# A minibinder against a Pantoea AraC-type DNA-binding domain

An isoleucine in a loop between two helices sits at the center of this site on an AraC-type DNA-binding domain-containing protein from an unclassified Pantoea. All structures were computed, as was the direction of each change in binding, and no measurement confirmed them.

Target: MVDSQKIIEGLTDWINLRLSEPLTIDKIAHRSGYTKWHLQRMFRRVKGTTLIAYIRNQRLEKAYAELLQTADSLSTVAQRNGFNSPESFSRAFTQRFILTPTEFRRIHNSAD

Starting binder: SEEKEKDKERRLELAEEYVELFIEEYENGKLTKKQLKEALEILAKAYERIINGEDDDFLYYDQ

The two are predicted to dock like this:
């Protein structure tokens, strides 16, 4: 008997390996074998959030790590993580993490 | 709204978690004393933004 929790765990594992790629509900539903409607209901029931919100939050966590680990521009980090502009990225990042991307990098840069 | 207040509480809790994180990084040698001071000053400014509601969003108003 198929367990919805195990299905969603497998799907999130697949999603988390592909956060730098285009991820549409259509693509994810096709991969899962479920209709968009059924997938979104099952995902919300298991995770407590929408699929779109989950992906956005995971991309913001990935962007967080990229800001600390690379010198890539904010524009490059934003684009890689599916944001249309550095401004929309900065707003979403700051809303989630309360620090701006620039503030985040400044803390981890040594300045004497 | 109640959702706006819950989001504000979440951001304030995160600010408190940052304090603990920055102190731990300093104690573990990942931050210098100068970097810790700057991090806390930046965090104080972020805390003021949250308290003052400078990032107000119509989405919470329209709910």
């Amino acid at each position: 008997m198929v367990d919805s929790q195990k299905i969603i765990e497998g799907l999130t594992d697949w999603i988390n390996l592909r956060l730098s790629e285009p991820l549409t509900i259509d693509k994810i539903a096709h991969r899962s074998g479920y209709t968009k409607w059924h997938l979104q209901r099952m995902f919300r029931r298991v995770k407590g959030t929408t699929l779109i919100a989950y992906i956005r939050n995971q991309r913001l966590e990935k962007a967080y790590a990229e800001l600390l680990q690379t010198a890539d521009s904010l524009s490059t980090v934003a684009q890689r993580n599916g944001f249309n502009s550095p401004e929309s990225f900065s707003r979403a990042f700051t809303q989630r993490f309360i620090l701006t991307p620039t503030e985040f990098r400044r803390i981890h840069n040594s300045a004497d | 709204s109640e959702e706006k207040e819950k989001d504000k509480e979440r951001r304030l809790e995160l600010a408190e978690e940052y304090v603990e994180l920055f102190i731990e990084e300093y104690e573990n040698g990942k931050l210098t004393k100068k970097q810790l001071k700057e991090a806390l000053e930046i965090l104080a400014k972020a805390y003021e933004r949250i308290i003052n509601g400078e990032d107000d969003d119509f989405l919470y108003y329209d709910q």

That central residue, the target's Ile98, was met by Arg11, Leu14 and Tyr18 from the binder's first helix and by Arg49 and Ile50 from its second. Binder Phe22, Ala39 and Ile42 gathered around target Ile107. Swaps always refer to the binder, and residues numbered above 63 always belong to the target. Each candidate was made from, and compared with, the best design so far, here called the working design.

## The first helix and the Ile98 loop

Arg11→Gln was predicted to be advantageous. Arginine had only packed against Ile98, whereas glutamine kept that contact and hydrogen-bonded to the backbone of target Gln95. The shorter, neutral side chain probably placed its amide well for that bond. This candidate became the working design.

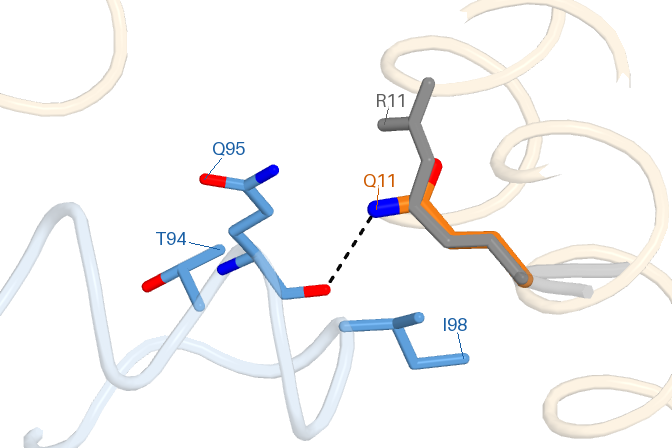
Arg11→Gln beside Thr94, Gln95 and Ile98, with the old side chain gray, the new one orange and target residues blue. Here and below, any dashes link polar atoms that lie close in one sampled model; only those that persist from model to model count as bonds in the text.

Tyr18→Arg/Phe22→Gln/Glu38→Gly was predicted to be severely damaging, and no reliable pose emerged. Tyr18 had bonded to the Phe97 backbone and lain against Ile98 and Leu99, Phe22 had met Ile107, and Glu38 had reached Arg106 and Ser110. Losing two rings from this nonpolar surface was a plausible cause.

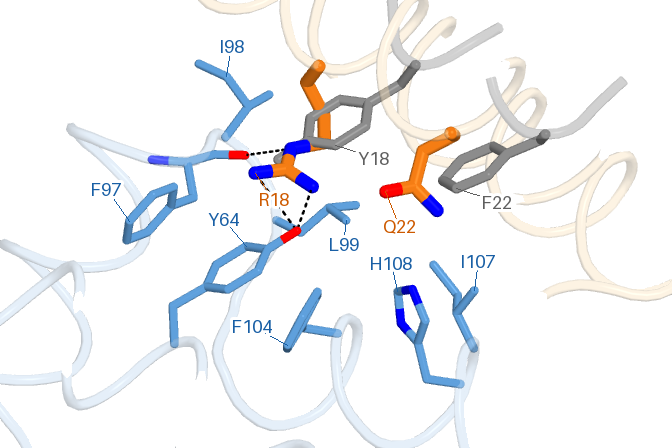
Tyr18→Arg/Phe22→Gln with target residues including Phe97, Ile98, Leu99 and Ile107.

For Arg10→Leu/Leu14→Tyr/Asp56→Phe, the prediction was also heavy damage, with the placement uncertain. Leucine could not reproduce Arg10's hydrogen bonds to the Gln95 and Arg96 backbone. Tyrosine added bulk against Phe97 and Ile98, and phenylalanine removed an acid beside Arg91.

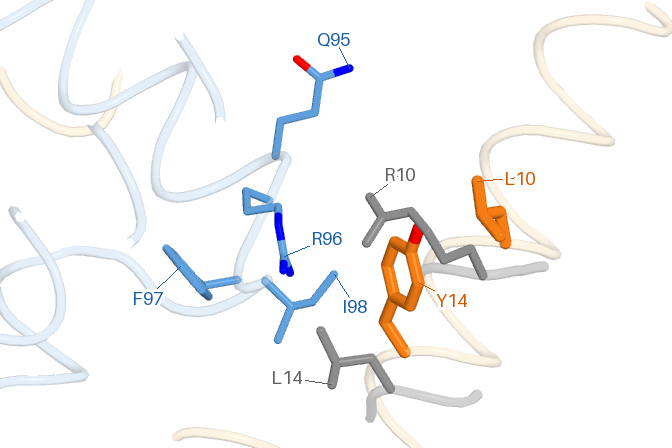
Arg10→Leu/Leu14→Tyr near target Gln95, Arg96, Phe97 and Ile98.

## The rim and the second helix

Ala15→Leu/Thr32→Arg/Leu59→Phe was predicted to be damaging. Leu15 reached Ile98 better than alanine had, and binder Glu38 gained a salt bridge to Arg106. However, position 32 lost its hydrogen bond to Asp112 and position 59 left Thr94, losses that may have outweighed the gains.

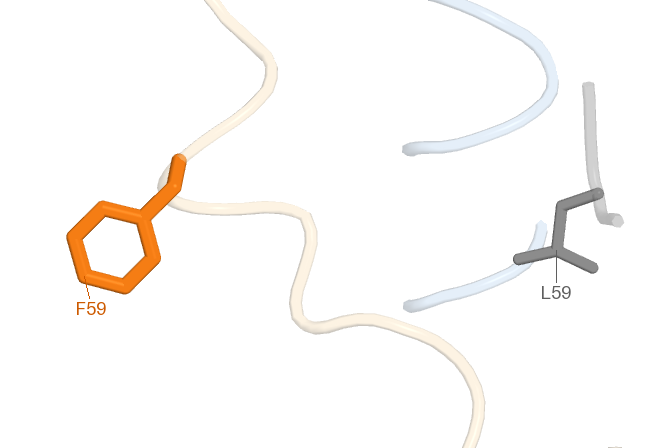
Leu59→Phe, with the old binder overlaid on the new pose and no target residue close enough to draw.

Asp7→Phe/Gln35→Lys/Ala46→Gln came out as damaging in the prediction. Phe7 settled against Gln95 and Gln46 against Ile98, while position 35 traded a backbone bond at Ser110 for one at Arg106. The binder shifted, gaining contacts with Leu99 and His108 but losing Arg10's backbone bonds and Gln11's packing on Ile98.

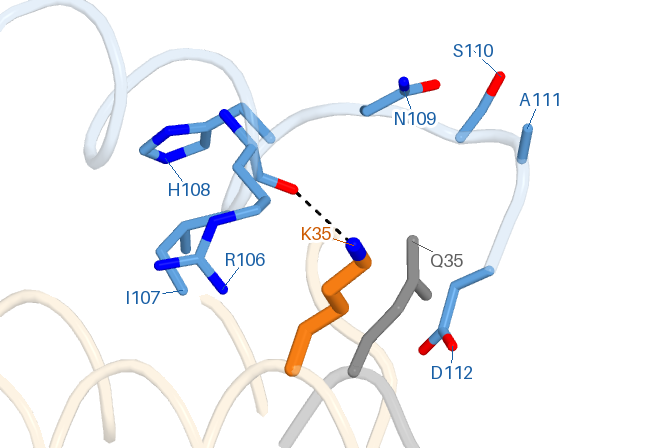
Gln35→Lys beside the target stretch from Arg106 to Asp112.

Severe damage was predicted for Phe22→Met/Leu43→Tyr/Arg49→Ser, which had no dependable pose. Serine was too short to keep Arg49's salt bridge to Glu103 or its bond to the Ile98 backbone. The ring against Ile107 was also gone, and position 43, which had grazed Ile98, grew bulkier.

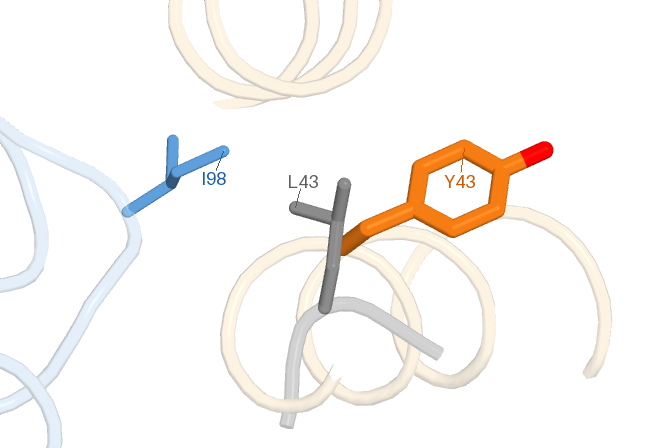
Leu43→Tyr near target Ile98, with the variant overlaid on the earlier pose.

Asp7→Phe/Ile42→Leu/Asp62→Glu was predicted to be advantageous and became the working design. Phe7 again lay against Gln95. Leu42 kept Glu103 and Ile107 but exchanged Arg106 for Leu99, perhaps a better match for a nonpolar side chain, while position 62 let go of Thr100.

The pose moved, bringing binder Ala15 onto Ile98, Phe22 onto Phe104 and Tyr18 into a hydrogen bond with Arg96. Arg10's bonds and Gln11's packing were lost here too, so those losses alone did not decide an outcome.

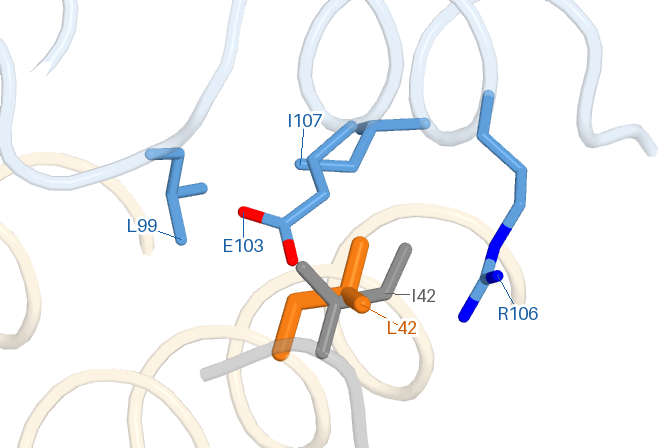
Ile42→Leu among target Leu99, Glu103, Arg106 and Ile107.

## The surface from Gln95 to Ile107

Leu14→Gln/Phe22→Asp/Phe58→Met was predicted to do major damage and left the pose unresolved. Leu14 had rested on Ile98, and Phe58 had only brushed Thr94 and Thr100. Aspartate replaced the ring against Phe104 and Ile107, where burying a charge would probably be costly.

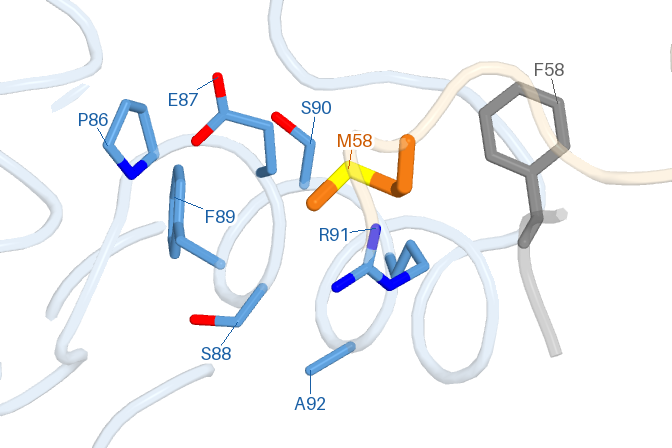
Phe58→Met near target Pro86 through Ala92, with the variant overlaid on the earlier pose.

Leu14→Glu alone was predicted to be strongly damaging. Glutamate still touched Ile98, but the binder shifted. Tyr18 lost its bond to Arg96 and met Phe104, while Arg49 regained the Ile98 backbone. A likely explanation was the negative charge beside nonpolar Ile98 and the end of a target helix, where backbone carbonyls would repel it.

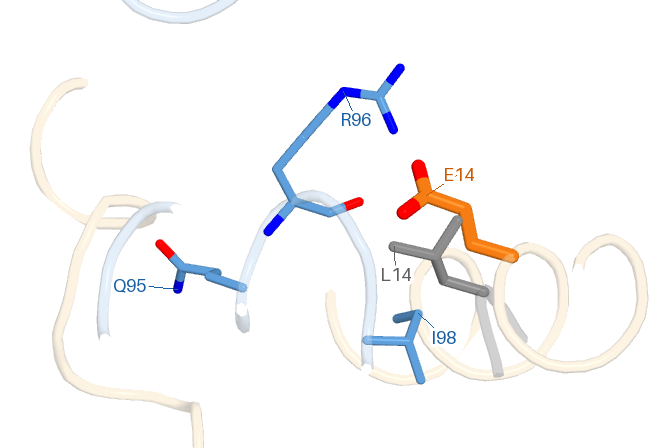
Leu14→Glu beside target Gln95, Arg96 and Ile98.

With Gln11→Leu/Tyr18→Phe/Tyr60→Lys, predicted damage was severe and no convincing complex formed. The swaps removed both the amide bonded to the Gln95 backbone and the hydroxyl bonded to Arg96. They also put a positive charge where Tyr60 had grazed Arg91.

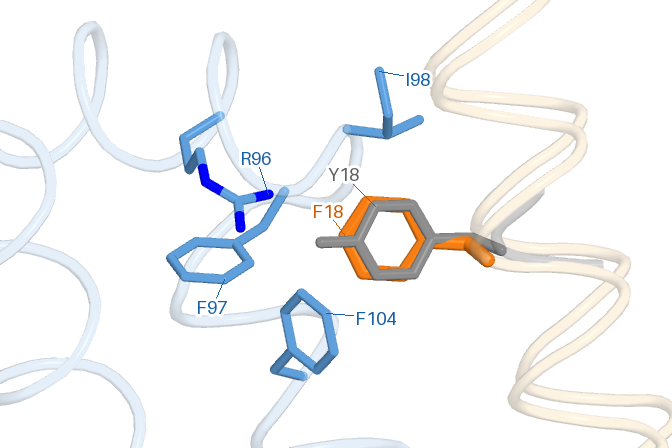
Tyr18→Phe near target Arg96, Phe97, Ile98 and Phe104, with the variant overlaid on the earlier pose.

Gln35→Ile/Ala39→Ile/Asp57→Tyr was predicted to be very damaging. Ile39 stayed on Ile107, but position 35 moved off it toward Ala111, Tyr57 lost a faint contact with Arg91, and binder Phe22 left Phe104. Crowding at position 39 was possible, though these modest changes did not explain so large a drop.

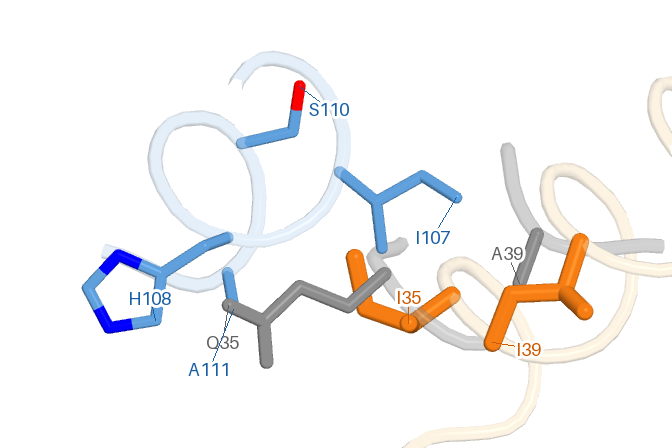
Gln35→Ile/Ala39→Ile beside target Ile107, His108, Ser110 and Ala111.

Leu14→Glu/Lys34→Phe/Tyr60→Asn was likewise predicted to be highly damaging, with no trustworthy pose. Lys34 had lain against Ser110 and Asp112, and Tyr60 at the edge of Arg91. Glu14 had already been costly alone and could account for the result.

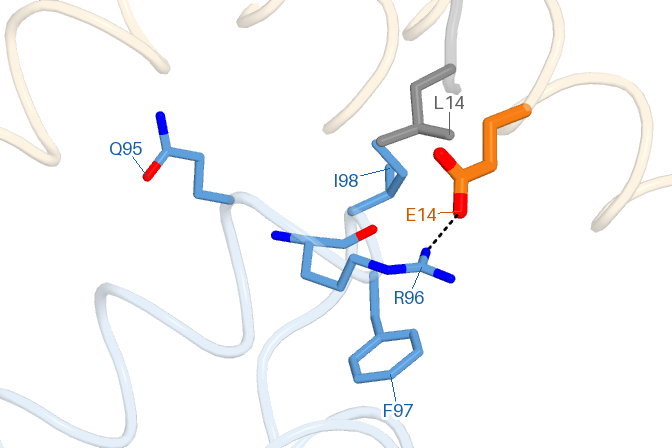
Leu14→Glu near target Gln95, Arg96, Phe97 and Ile98.

## The Gln95 backbone and the Arg91 flank

The prediction for Gln11→Asn/Phe58→Ile/Glu62→Arg was severe damage, without a settled placement. Phe58 had made only faint contacts and Glu62 no stable ones. Suspicion therefore fell on asparagine, which kept the amide but may have been too short to reach the Gln95 backbone.

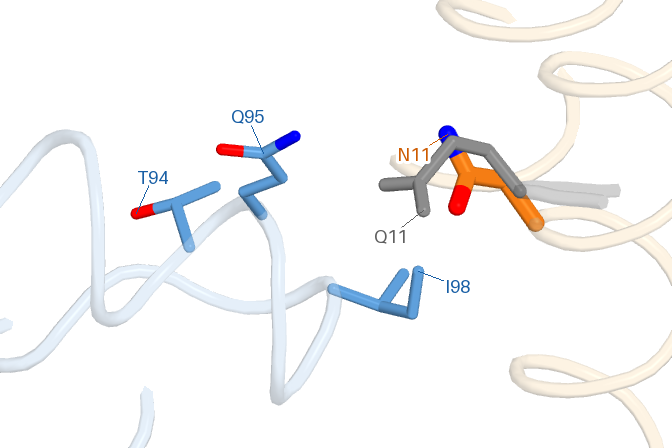
Gln11→Asn near target Thr94, Gln95 and Ile98.

Leu14→Lys/Tyr18→Phe/Phe58→Leu was predicted to be advantageous and was carried forward as the working design. Lys14 kept the packing on Ile98 and added hydrogen bonds to the Gln95 and Arg96 backbone. Its long chain and terminal amine seemed to suit the carbonyls that glutamate would repel.

Phe18 gave up the bond to Arg96 but stayed on Phe97 and Ile98, and Leu58 nestled against Arg91, Thr94 and Gln95. Binder Asp55 and Asp57 formed salt bridges with Arg91, and Gln11 returned to Ile98. No single swap could be credited.

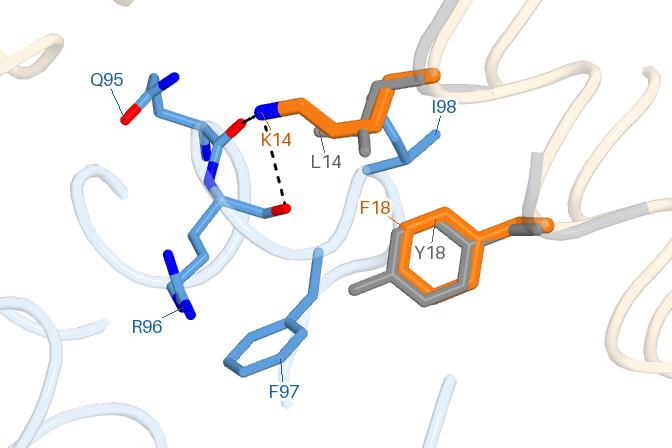
Leu14→Lys/Tyr18→Phe against target Gln95, Arg96, Phe97 and Ile98.

## The helix pair around Leu99

Ala39→Ile/Leu43→Thr/Glu62→Ile was predicted to be badly damaging, and its pose was unreliable. Ala39 had rested on Ile107, Leu43 on Leu99 and Glu62 on Gln95. Extra bulk at 39 and a smaller, polar residue at 43 may have spoiled the fit, and both are β-branched, which helices tend to disfavor.

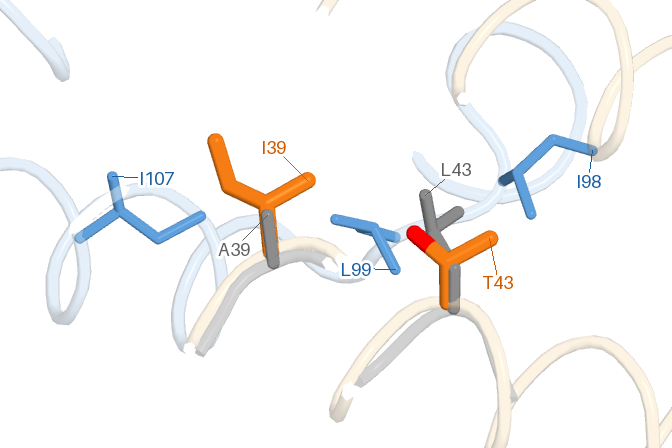
Ala39→Ile/Leu43→Thr near target Ile98, Leu99 and Ile107.

Gln11→Gly/Phe18→Met/Leu42→His also brought heavy predicted damage and no credible pose. Glycine removed the side chain that reached Gln95 and Ile98, methionine replaced the ring on Phe97 and Ile98, and histidine put a polar ring where leucine had met Leu99 and Ile107.

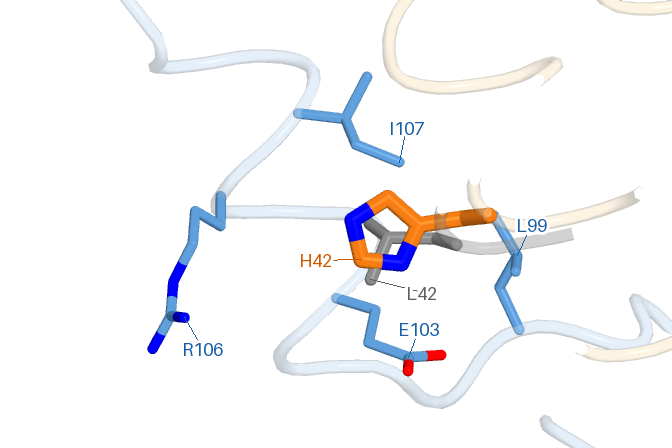
Leu42→His near target Leu99, Glu103, Arg106 and Ile107.

Phe7→Val/Gln11→Met/Arg49→Gly was predicted to be severely damaging, and the binder could not be placed with confidence. Valine offered Gln95 less surface, methionine lacked the amide for the backbone bond, and glycine removed the salt bridge to Glu103. Any of these could have contributed.

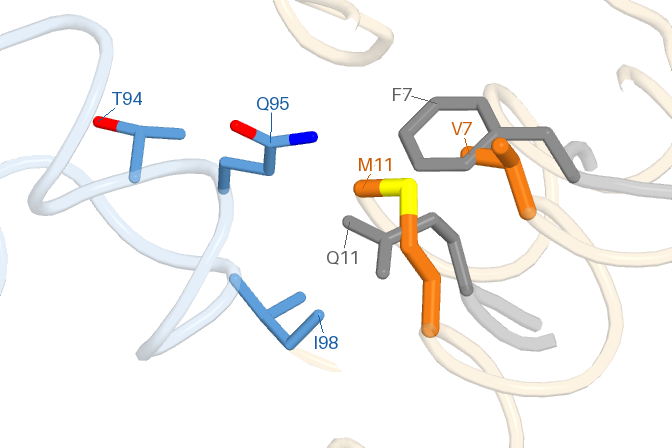
Phe7→Val/Gln11→Met near target Thr94, Gln95 and Ile98.

Large damage was predicted for Phe18→Tyr/Glu38→Phe/Leu42→Phe. In a shifted pose, Tyr18 left Phe97 and Ile98 for Leu99, Phe104 and a hydrogen bond to target Tyr64. Phe38 lost the Arg106 salt bridge, and both new phenylalanines lay against Glu103 and away from Ile107. Binder Lys14 and Gln35 lost backbone bonds to Gln95 and His108, although Lys45 no longer sat near the like charge of Arg106. Tyrosine had served at 18 before, so the rings at 38 and 42 were the likelier cause.

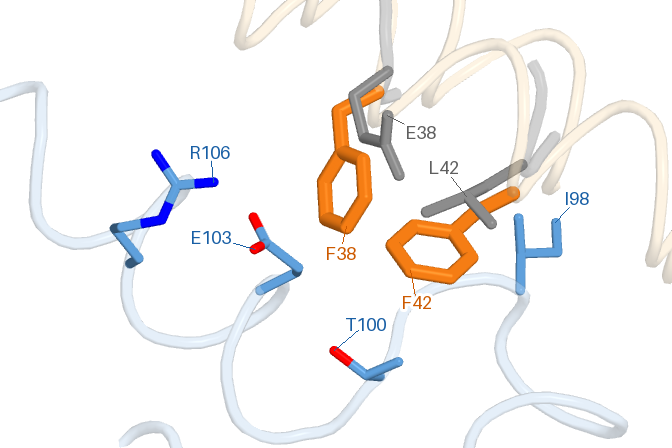
Glu38→Phe/Leu42→Phe near target Ile98, Thr100, Glu103 and Arg106, with the old binder overlaid on the new pose.

## The complete interface

The best design carried Asp7→Phe/Arg11→Gln/Leu14→Lys/Tyr18→Phe/Ile42→Leu/Phe58→Leu/Asp62→Glu. Together these swaps were predicted to be strongly advantageous over the start, and the modelled interface was confident.

Final binder: SEEKEKFKERQLEKAEEFVELFIEEYENGKLTKKQLKEALELLAKAYERIINGEDDDLLYYEQ

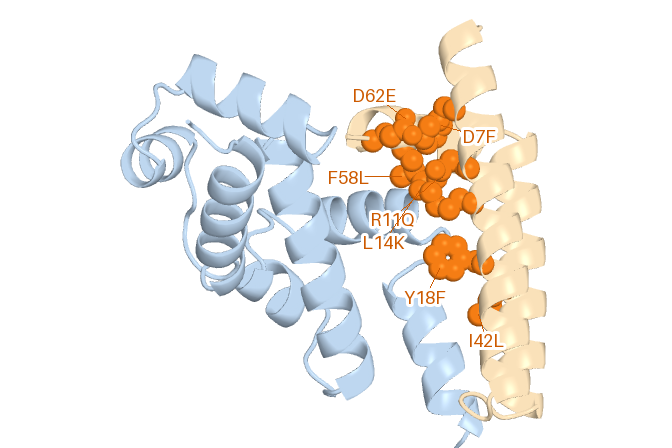
The final complex, with the target pale blue, the binder pale orange and side chains that differ from the start as orange spheres.

The predictions favored side chains that pack on the target's Ile98 while donating hydrogen bonds to the nearby backbone of Gln95 and Arg96. Binder Gln11 and Lys14 did this. Single swaps supported glutamine over arginine at 11 and argued against glutamate at 14, while the remaining preferences were inferred from combined swaps.

Across the target's nonpolar surface from Phe97 to Ile107, the predictions favored aromatic rings at binder positions 18 and 22, a small residue at 39, and leucines at 42 and 43. Around that core, the favored design paired Glu38 with target Arg106, Arg49 with Glu103, and Asp55 and Asp57 with Arg91. Its Phe7 and Leu58 lay against Gln95, and Gln35 bonded to the backbone of Ile107 and His108.

Changes to avoid, by the same predictions, were an acid at 14, loss of glutamine's reach or amide at 11, loss of either ring at 18 or 22, isoleucine at 39, a ring at 42, and removal of the charge at 38 or 49.